Designing a minibinder against a DUF2384 domain-containing protein

The target is a DUF2384 domain-containing protein from Rhizobium.

Target sequence: MTAAADRLGISRQALHKRAKTGSALALMQGTELVLPLAQWVSTEKSLTWIDGLPKVIKLFKTAGGWSALQFLIEQDPNLGTTPRLALIDGRVDDVVSAAEAYLGIEGEA

Starting binder sequence: MSLREILERAEGPAVVFIRMSDDRIRARVVFRADGERREETVEVSVEELLELVERPDRSPALLLLRLRRSQ

Predicted structure:
């Protein structure tokens, strides 16, 4: 674990465990694992995962993690903000509905 | 050139790959400027990273933290 990672509050073990269970957004670029910063918030000078994120990642299982990232960081007309900010505001159900519309599965329930 | 200066010059979103080895944080930033795709490597502080995470609405940044197997 690097000193920089310690200052950010990131555990390499926790990161790997979350990625394997689908609780973190981990992407491959070439042979390297890439972790989007968009999945975290800053809490007391460390990084913590956004609440509700696993529900969103689950919806993007088929479309893939890069599509999930793009959805999270771009303005969404149904939300009036980015899905990331809506999750931070606690609007998890709104974000799930927006993800379903983004993926084209809206109205199936 | 600093990360802030790159983000000010960027035409549209910039992709930032963060590499943490030892006590250093380096960013590889891929962006467009003057109609061309550009790539720069700059040093980033922990404080800068935390600020970007807290205020993503101030940057169109697609921020990626990269972990290296051998670093």
């Amino acid at each position: 674990m690097t000193a920089a990672a310690d200052r950010l509050g990131i555990s390499r073990q926790a990161l790997h465990k979350r990625a394997k269970t689908g609780s973190a957004l981990a992407l491959m670029q070439g042979t390297e694992l890439v972790l989007p910063l968009a999945q975290w918030v800053s809490t007391e000078k460390s990084l913590t995962w956004i609440d509700g994120l696993p529900k969103v990642i689950k919806l993007f299982k088929t479309a893939g993690g890069w599509s999930a990232l793009q959805f999270l960081i771009e303005q969404d007309p149904n939300l009036g903000t980015t899905p990331r900010l809506a999750l931070i505001d606690g609007r998890v159900d709104d974000v799930v509905s927006a993800a379903e519309a983004y993926l084209g599965i809206e109205g199936e329930a | 050139m600093s990360l802030r200066e790159i983000l000010e010059r960027a035409e549209g979103p910039a992709v930032v790959f963060i590499r943490m080895s030892d006590d250093r944080i380096r960013a590889r930033v891929v962006f467009r400027a003057d109609g061309e795709r550009r790539e720069e490597t700059v040093e980033v502080s922990v404080e800068e990273l935390l600020e970007l995470v807290e205020r993503p609405d101030r940057s169109p940044a697609l921020l990626l933290l990269r972990l290296r197997r051998s670093q």

All structures and binding changes here are computed from modelled interfaces, not measured.

The starting binder is our baseline until a mutant outperforms it. Its L64, on the fourth strand, rests against target V34, P36 and W66. Does L64G retain, exceed or fall short of the baseline's predicted binding? It roughly retains it, so the baseline stands. Glycine has no side chain to pack, but the mutant cannot be placed reliably, so the tie says little.

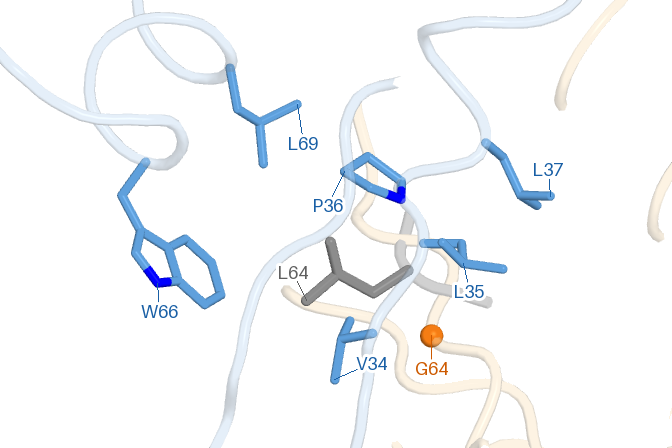
L64G laid onto the earlier pose near target V34, P36 and W66, with the old side chain gray, the new one orange and target residues blue. Throughout, dashed lines are the polar contacts of just the one model drawn; the text counts only contacts that most of the models share.

Binder loop residue D22 grazes target T2, A3 and A4, while L49, on the second helix, grazes L8 and L37. Binder L67 pairs its backbone with target L33 and touches L35. Is predicted binding gained or reduced with D22G/L49V/L67R? Gained, by a wide margin, making this the baseline. G22 forms backbone hydrogen bonds with target A3 and A4, V49 packs against L8, and R67 forms a salt bridge with E32. The fourth strand also slips by two residues, so binder L65 now pairs with target L33. Glycine's flexibility and the charge pair may both help, but the credit cannot be divided.

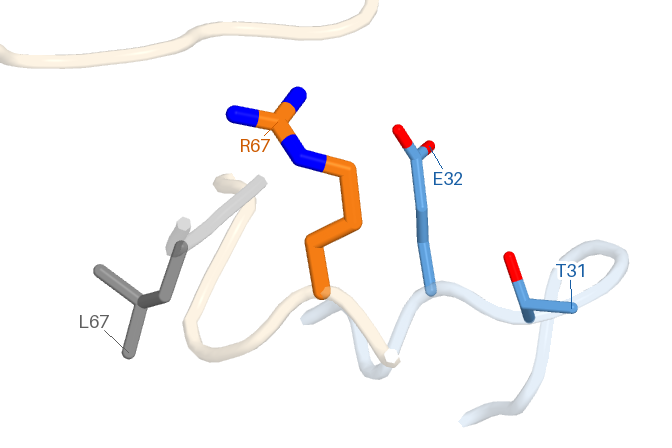
L67R beside target T31 and E32, with the old binder laid onto the new pose.

Binder I18, on the first strand, brushes target L37, and D23 forms a salt bridge with target R7. Binder R66 contacts target H16 and pairs with L33. How would you describe the impact of I18E/D23R/R66M on binding? Strongly negative, most likely. No dependable pose emerges, though a positive charge facing target R7 is a plausible cost.

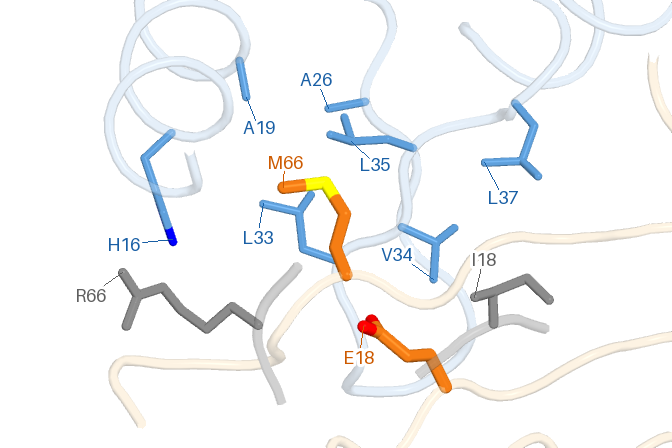
R66M and I18E laid onto the earlier pose near target H16, L33 and L37.

Binder M20 sits against target A4, A5 and L8, binder L62 against V34, P36 and W66, and binder L64 now against E32. Does M20F/L62Q/L64F match, beat or trail the baseline? It trails in predicted binding. F20 keeps the same partners, but Q62 and F64 find no stable contact, and the binder shifts, losing G22's hydrogen bonds. Polar glutamine probably suits the hydrophobic patch around target W66 poorly.

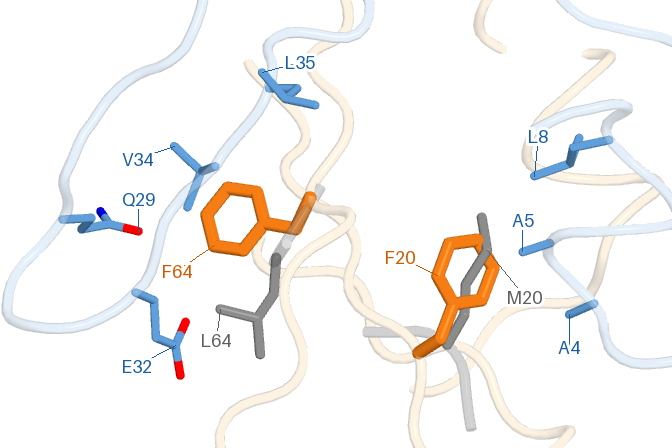
M20F and L64F with target A4, A5, L8 and E32.

Binder E54 hydrogen-bonds to target S42 and forms a salt bridge with R84. Binder L63 pairs with target L35 and touches W40, while L64 meets E32. Is modelled binding gained or reduced with E54R/L63F/L64F? Greatly reduced. The binder moves, R54 only skims target S42, T43 and E44, and neither phenylalanine holds a contact. Reversing the charge beside target R84 may contribute.

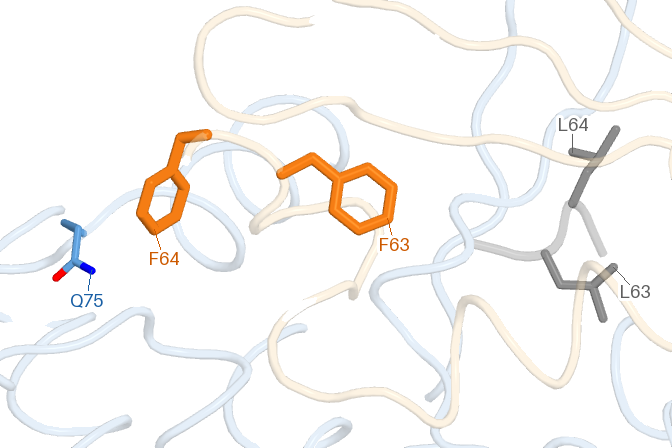
L63F and L64F near target Q75, with the old binder laid onto the new pose.

What is the impact of L64F alone, replacing the binder leucine that lies against target E32? Very negative, the prediction says. F64 has no lasting partner, and binder D23 loses its salt bridge to target R7. In this strand alignment, the ring seems to have no hydrophobic surface to settle on.

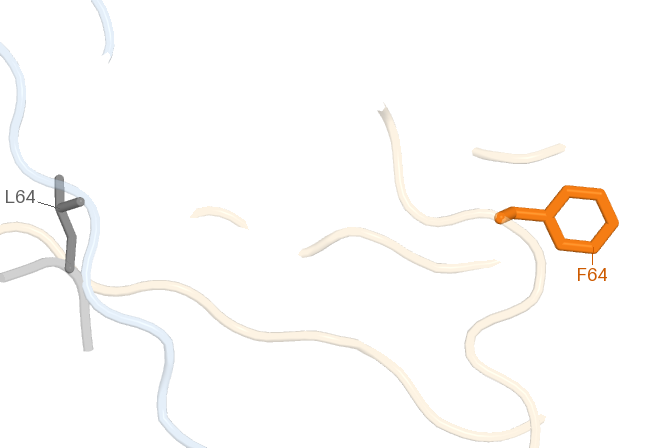
L64F, with the old binder laid onto the new pose and no target residue near enough to draw.

Binder L50 nestles among target L8, S42, K45, S46 and L47, while binder I18 brushes L37 and binder L64 meets E32. Does I18V/L50I/L64Y retain, exceed or fall short of the baseline's expected binding? It falls far short. V18 still brushes target L37, and Y64 hydrogen-bonds to Q29 and touches E32 and V34, but I50 keeps only L8 and K45. Isoleucine, branching near the backbone, may fill that site less well.

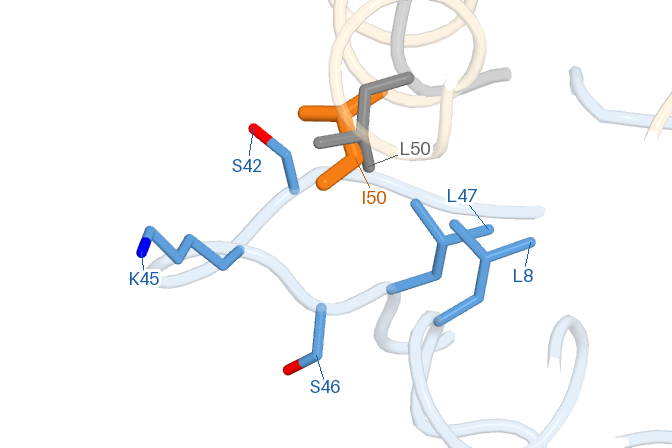
L50I among target L8, S42, K45, S46 and L47.

Binder R68 makes a backbone hydrogen bond with target T31, further along the strand from L63 (on target L35 and W40) and L64 (on target E32). Is predicted binding gained or reduced with L63Y/L64F/R68H? Sharply reduced. The pose changes, Y63 ends up against target I73, and F64 and H68 make no consistent contact. Disrupted strand pairing is a likely cause.

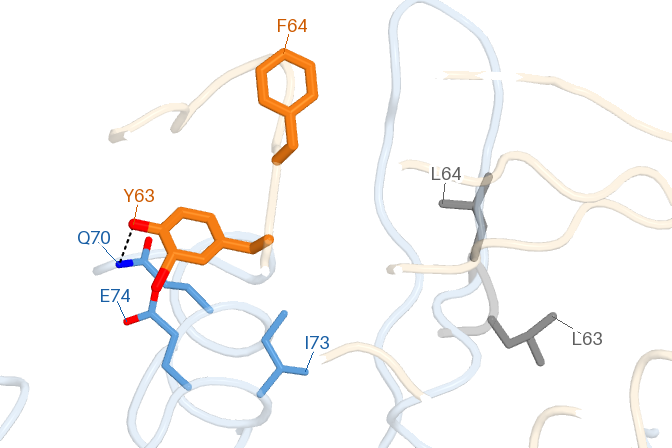
L63Y and L64F near target Q70, I73 and E74, with the old binder laid onto the new pose.

Binder P56, in the second helix, contacts target A38, I73 and R84. Binder L63 still meets target L35 and W40, and L64 meets E32. How does P56I/L63F/L64F affect binding? Positively, most likely, and it becomes the baseline. The strand returns to its starting alignment: F63 pairs with target L37, and F64 lies on V34, P36, W66 and L69. I56 packs against target L37, A38 and R84, and binder D57 gains a salt bridge with R84. The same phenylalanines fared badly alongside E54R, so their value appears to depend on context. Removing proline may let the helix adjust and bring the rings onto hydrophobic surface.

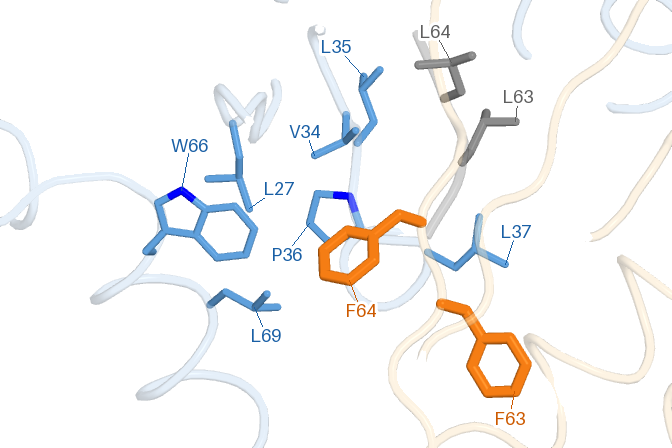
L63F and L64F with target V34, P36, L37, W66 and L69, the old binder laid onto the new pose.

Binder S70, in the tail beyond the fourth strand, makes only glancing contact with target R12. Does S70N match, beat or trail the baseline? It beats it by far in predicted binding and becomes the new baseline. N70 has no persistent target partner, and a few contacts elsewhere disappear, so the contacts do not explain the gain.

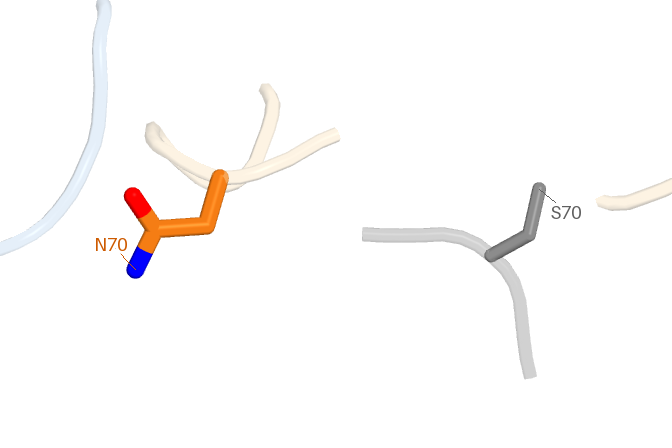
S70N, with the old binder laid onto the new pose and no target residue near enough to draw.

Binder E47, on the second helix, forms a salt bridge with target R7. Is computed binding gained or reduced with E47A? Heavily reduced. Alanine, short and uncharged, makes no steady contact. With only one replacement involved, the lost charge pair is the likely reason.

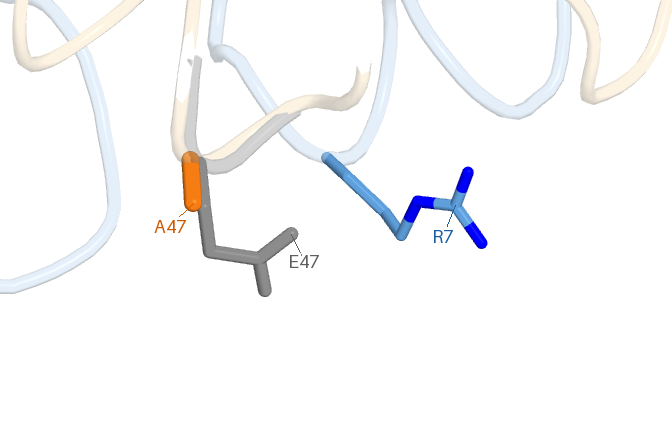
E47A beside target R7.

Binder R67 now pairs with target L33 and lies along R12, L15 and L35, close to R12's positive charge. What is the impact of reverting it with R67L? Negative, most likely. Leucine keeps the backbone pairing and target L35 but loses R12 and L15, while binder M20 loses target L8 and I10. Arginine's long reach apparently outweighs the repulsion.

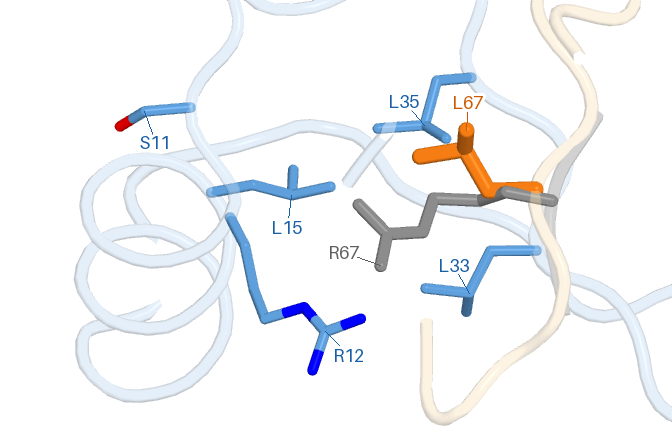
R67L with target R12, L15, L33 and L35.

Binder F64 covers target V34, P36, W66 and L69. Does F64E retain, exceed or fall short of the baseline's predicted binding? It falls far short. E64 holds no contact, and the binder repositions, with its V16 now pairing with target L37. Burying a charge on that hydrophobic patch is probably too costly.

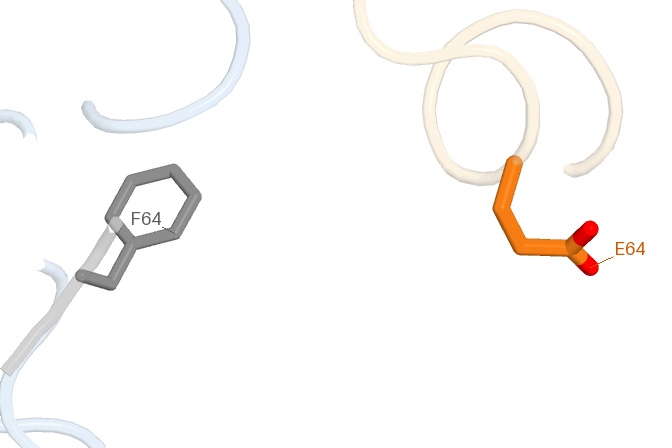
F64E, with the old binder laid onto the new pose and no target residue near enough to draw.

Binder E47 bridges to target R7, binder F63 pairs with and packs against L37, and binder R69 lies on M28, T31 and L33. Is modelled binding gained or reduced with E47N/F63N/R69M? Much reduced. Both asparagines lack stable partners, and M69 lands on target W66 in an altered pose. The missing salt bridge fits the E47A result, though all three replacements may contribute.

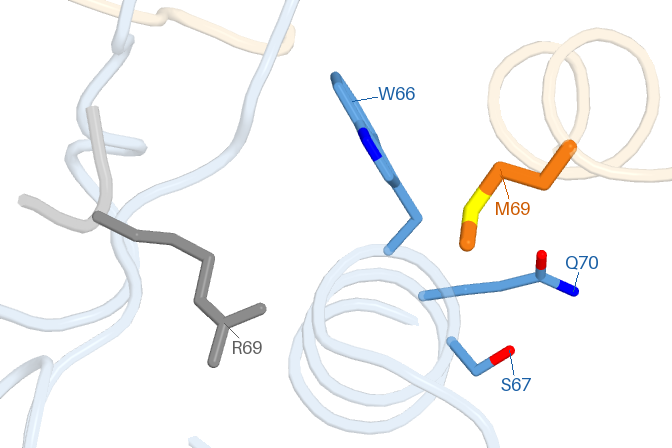
R69M near target W66, S67 and Q70, with the old binder laid onto the new pose.

Binder I56 touches target L37, A38 and R84, binder F63 holds L37, and binder R67 pairs with L33 while touching R12, L15 and L35. How would you describe the impact of I56P/F63L/R67P? Severely negative, by prediction. The binder shifts, both prolines lack firm contact, and L63 just grazes target I73. Proline has no backbone NH to donate, so at position 67 it plausibly breaks the strand pairing.

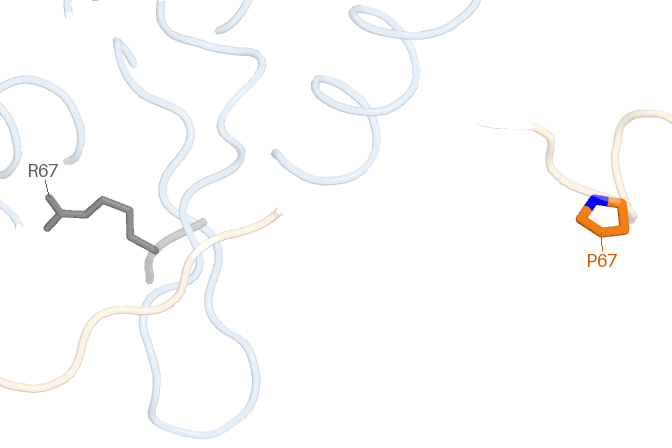
R67P, with the old binder laid onto the new pose and no target residue near enough to draw.

Binder R19 forms a salt bridge with target E32, binder V46 packs against A4, R7 and L8, and binder L65 pairs with and leans on L35. Does R19V/V46T/L65A match, beat or trail the baseline? It trails far behind in expected binding. In a displaced pose, V19 only skims target E32, L33 and V34, T46 keeps A4 and L8 but loses R7, and A65 has no regular contact. Losing a charge pair and hydrophobic bulk together probably loosens the fit.

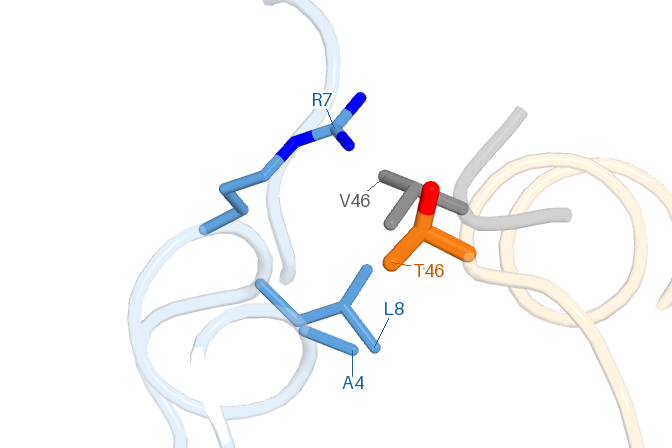
V46T with target A4, R7 and L8.

The best design overall is therefore the S70N mutant, which carries D22G/L49V/P56I/L63F/L64F/L67R/S70N. It has a confidently modelled interface and is predicted to bind far better than the start.

Final binder sequence: MSLREILERAEGPAVVFIRMSGDRIRARVVFRADGERREETVEVSVEEVLELVERIDRSPALFFLRRRRNQ

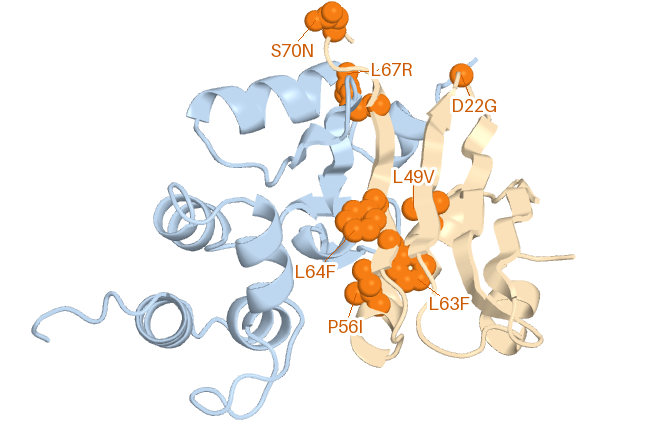
The whole final complex, with the target pale blue, the binder pale orange and side chains that differ from the start as orange spheres.

The predictions favor a binder strand whose positions 63, 65 and 67 pair with target L37, L35 and L33. In that alignment, they favor phenylalanine at 63 against target L37, another at 64 on the patch around W66, leucine at 65 and a long arginine at 67. Hydrophobic side chains at binder 20, 46, 49, 50, 53 and 56 cover the target surface from A4 and L8 across to L37 and L47, helped by a backbone hydrogen bond from binder G22. Opposite charges complete the interface: binder E47 with target R7, the best-supported pair, binder D57 with target R84, and binder R19 and R66 with target E32. Asparagine is favored at binder 70, for unclear reasons.

The predictions disfavor removing the acid at binder 47, putting a charge on the target's W66 patch, and probably placing proline in the pairing strand. They also argue against adding an aromatic ring at binder 64 unless the strand alignment gives it hydrophobic surface to rest on.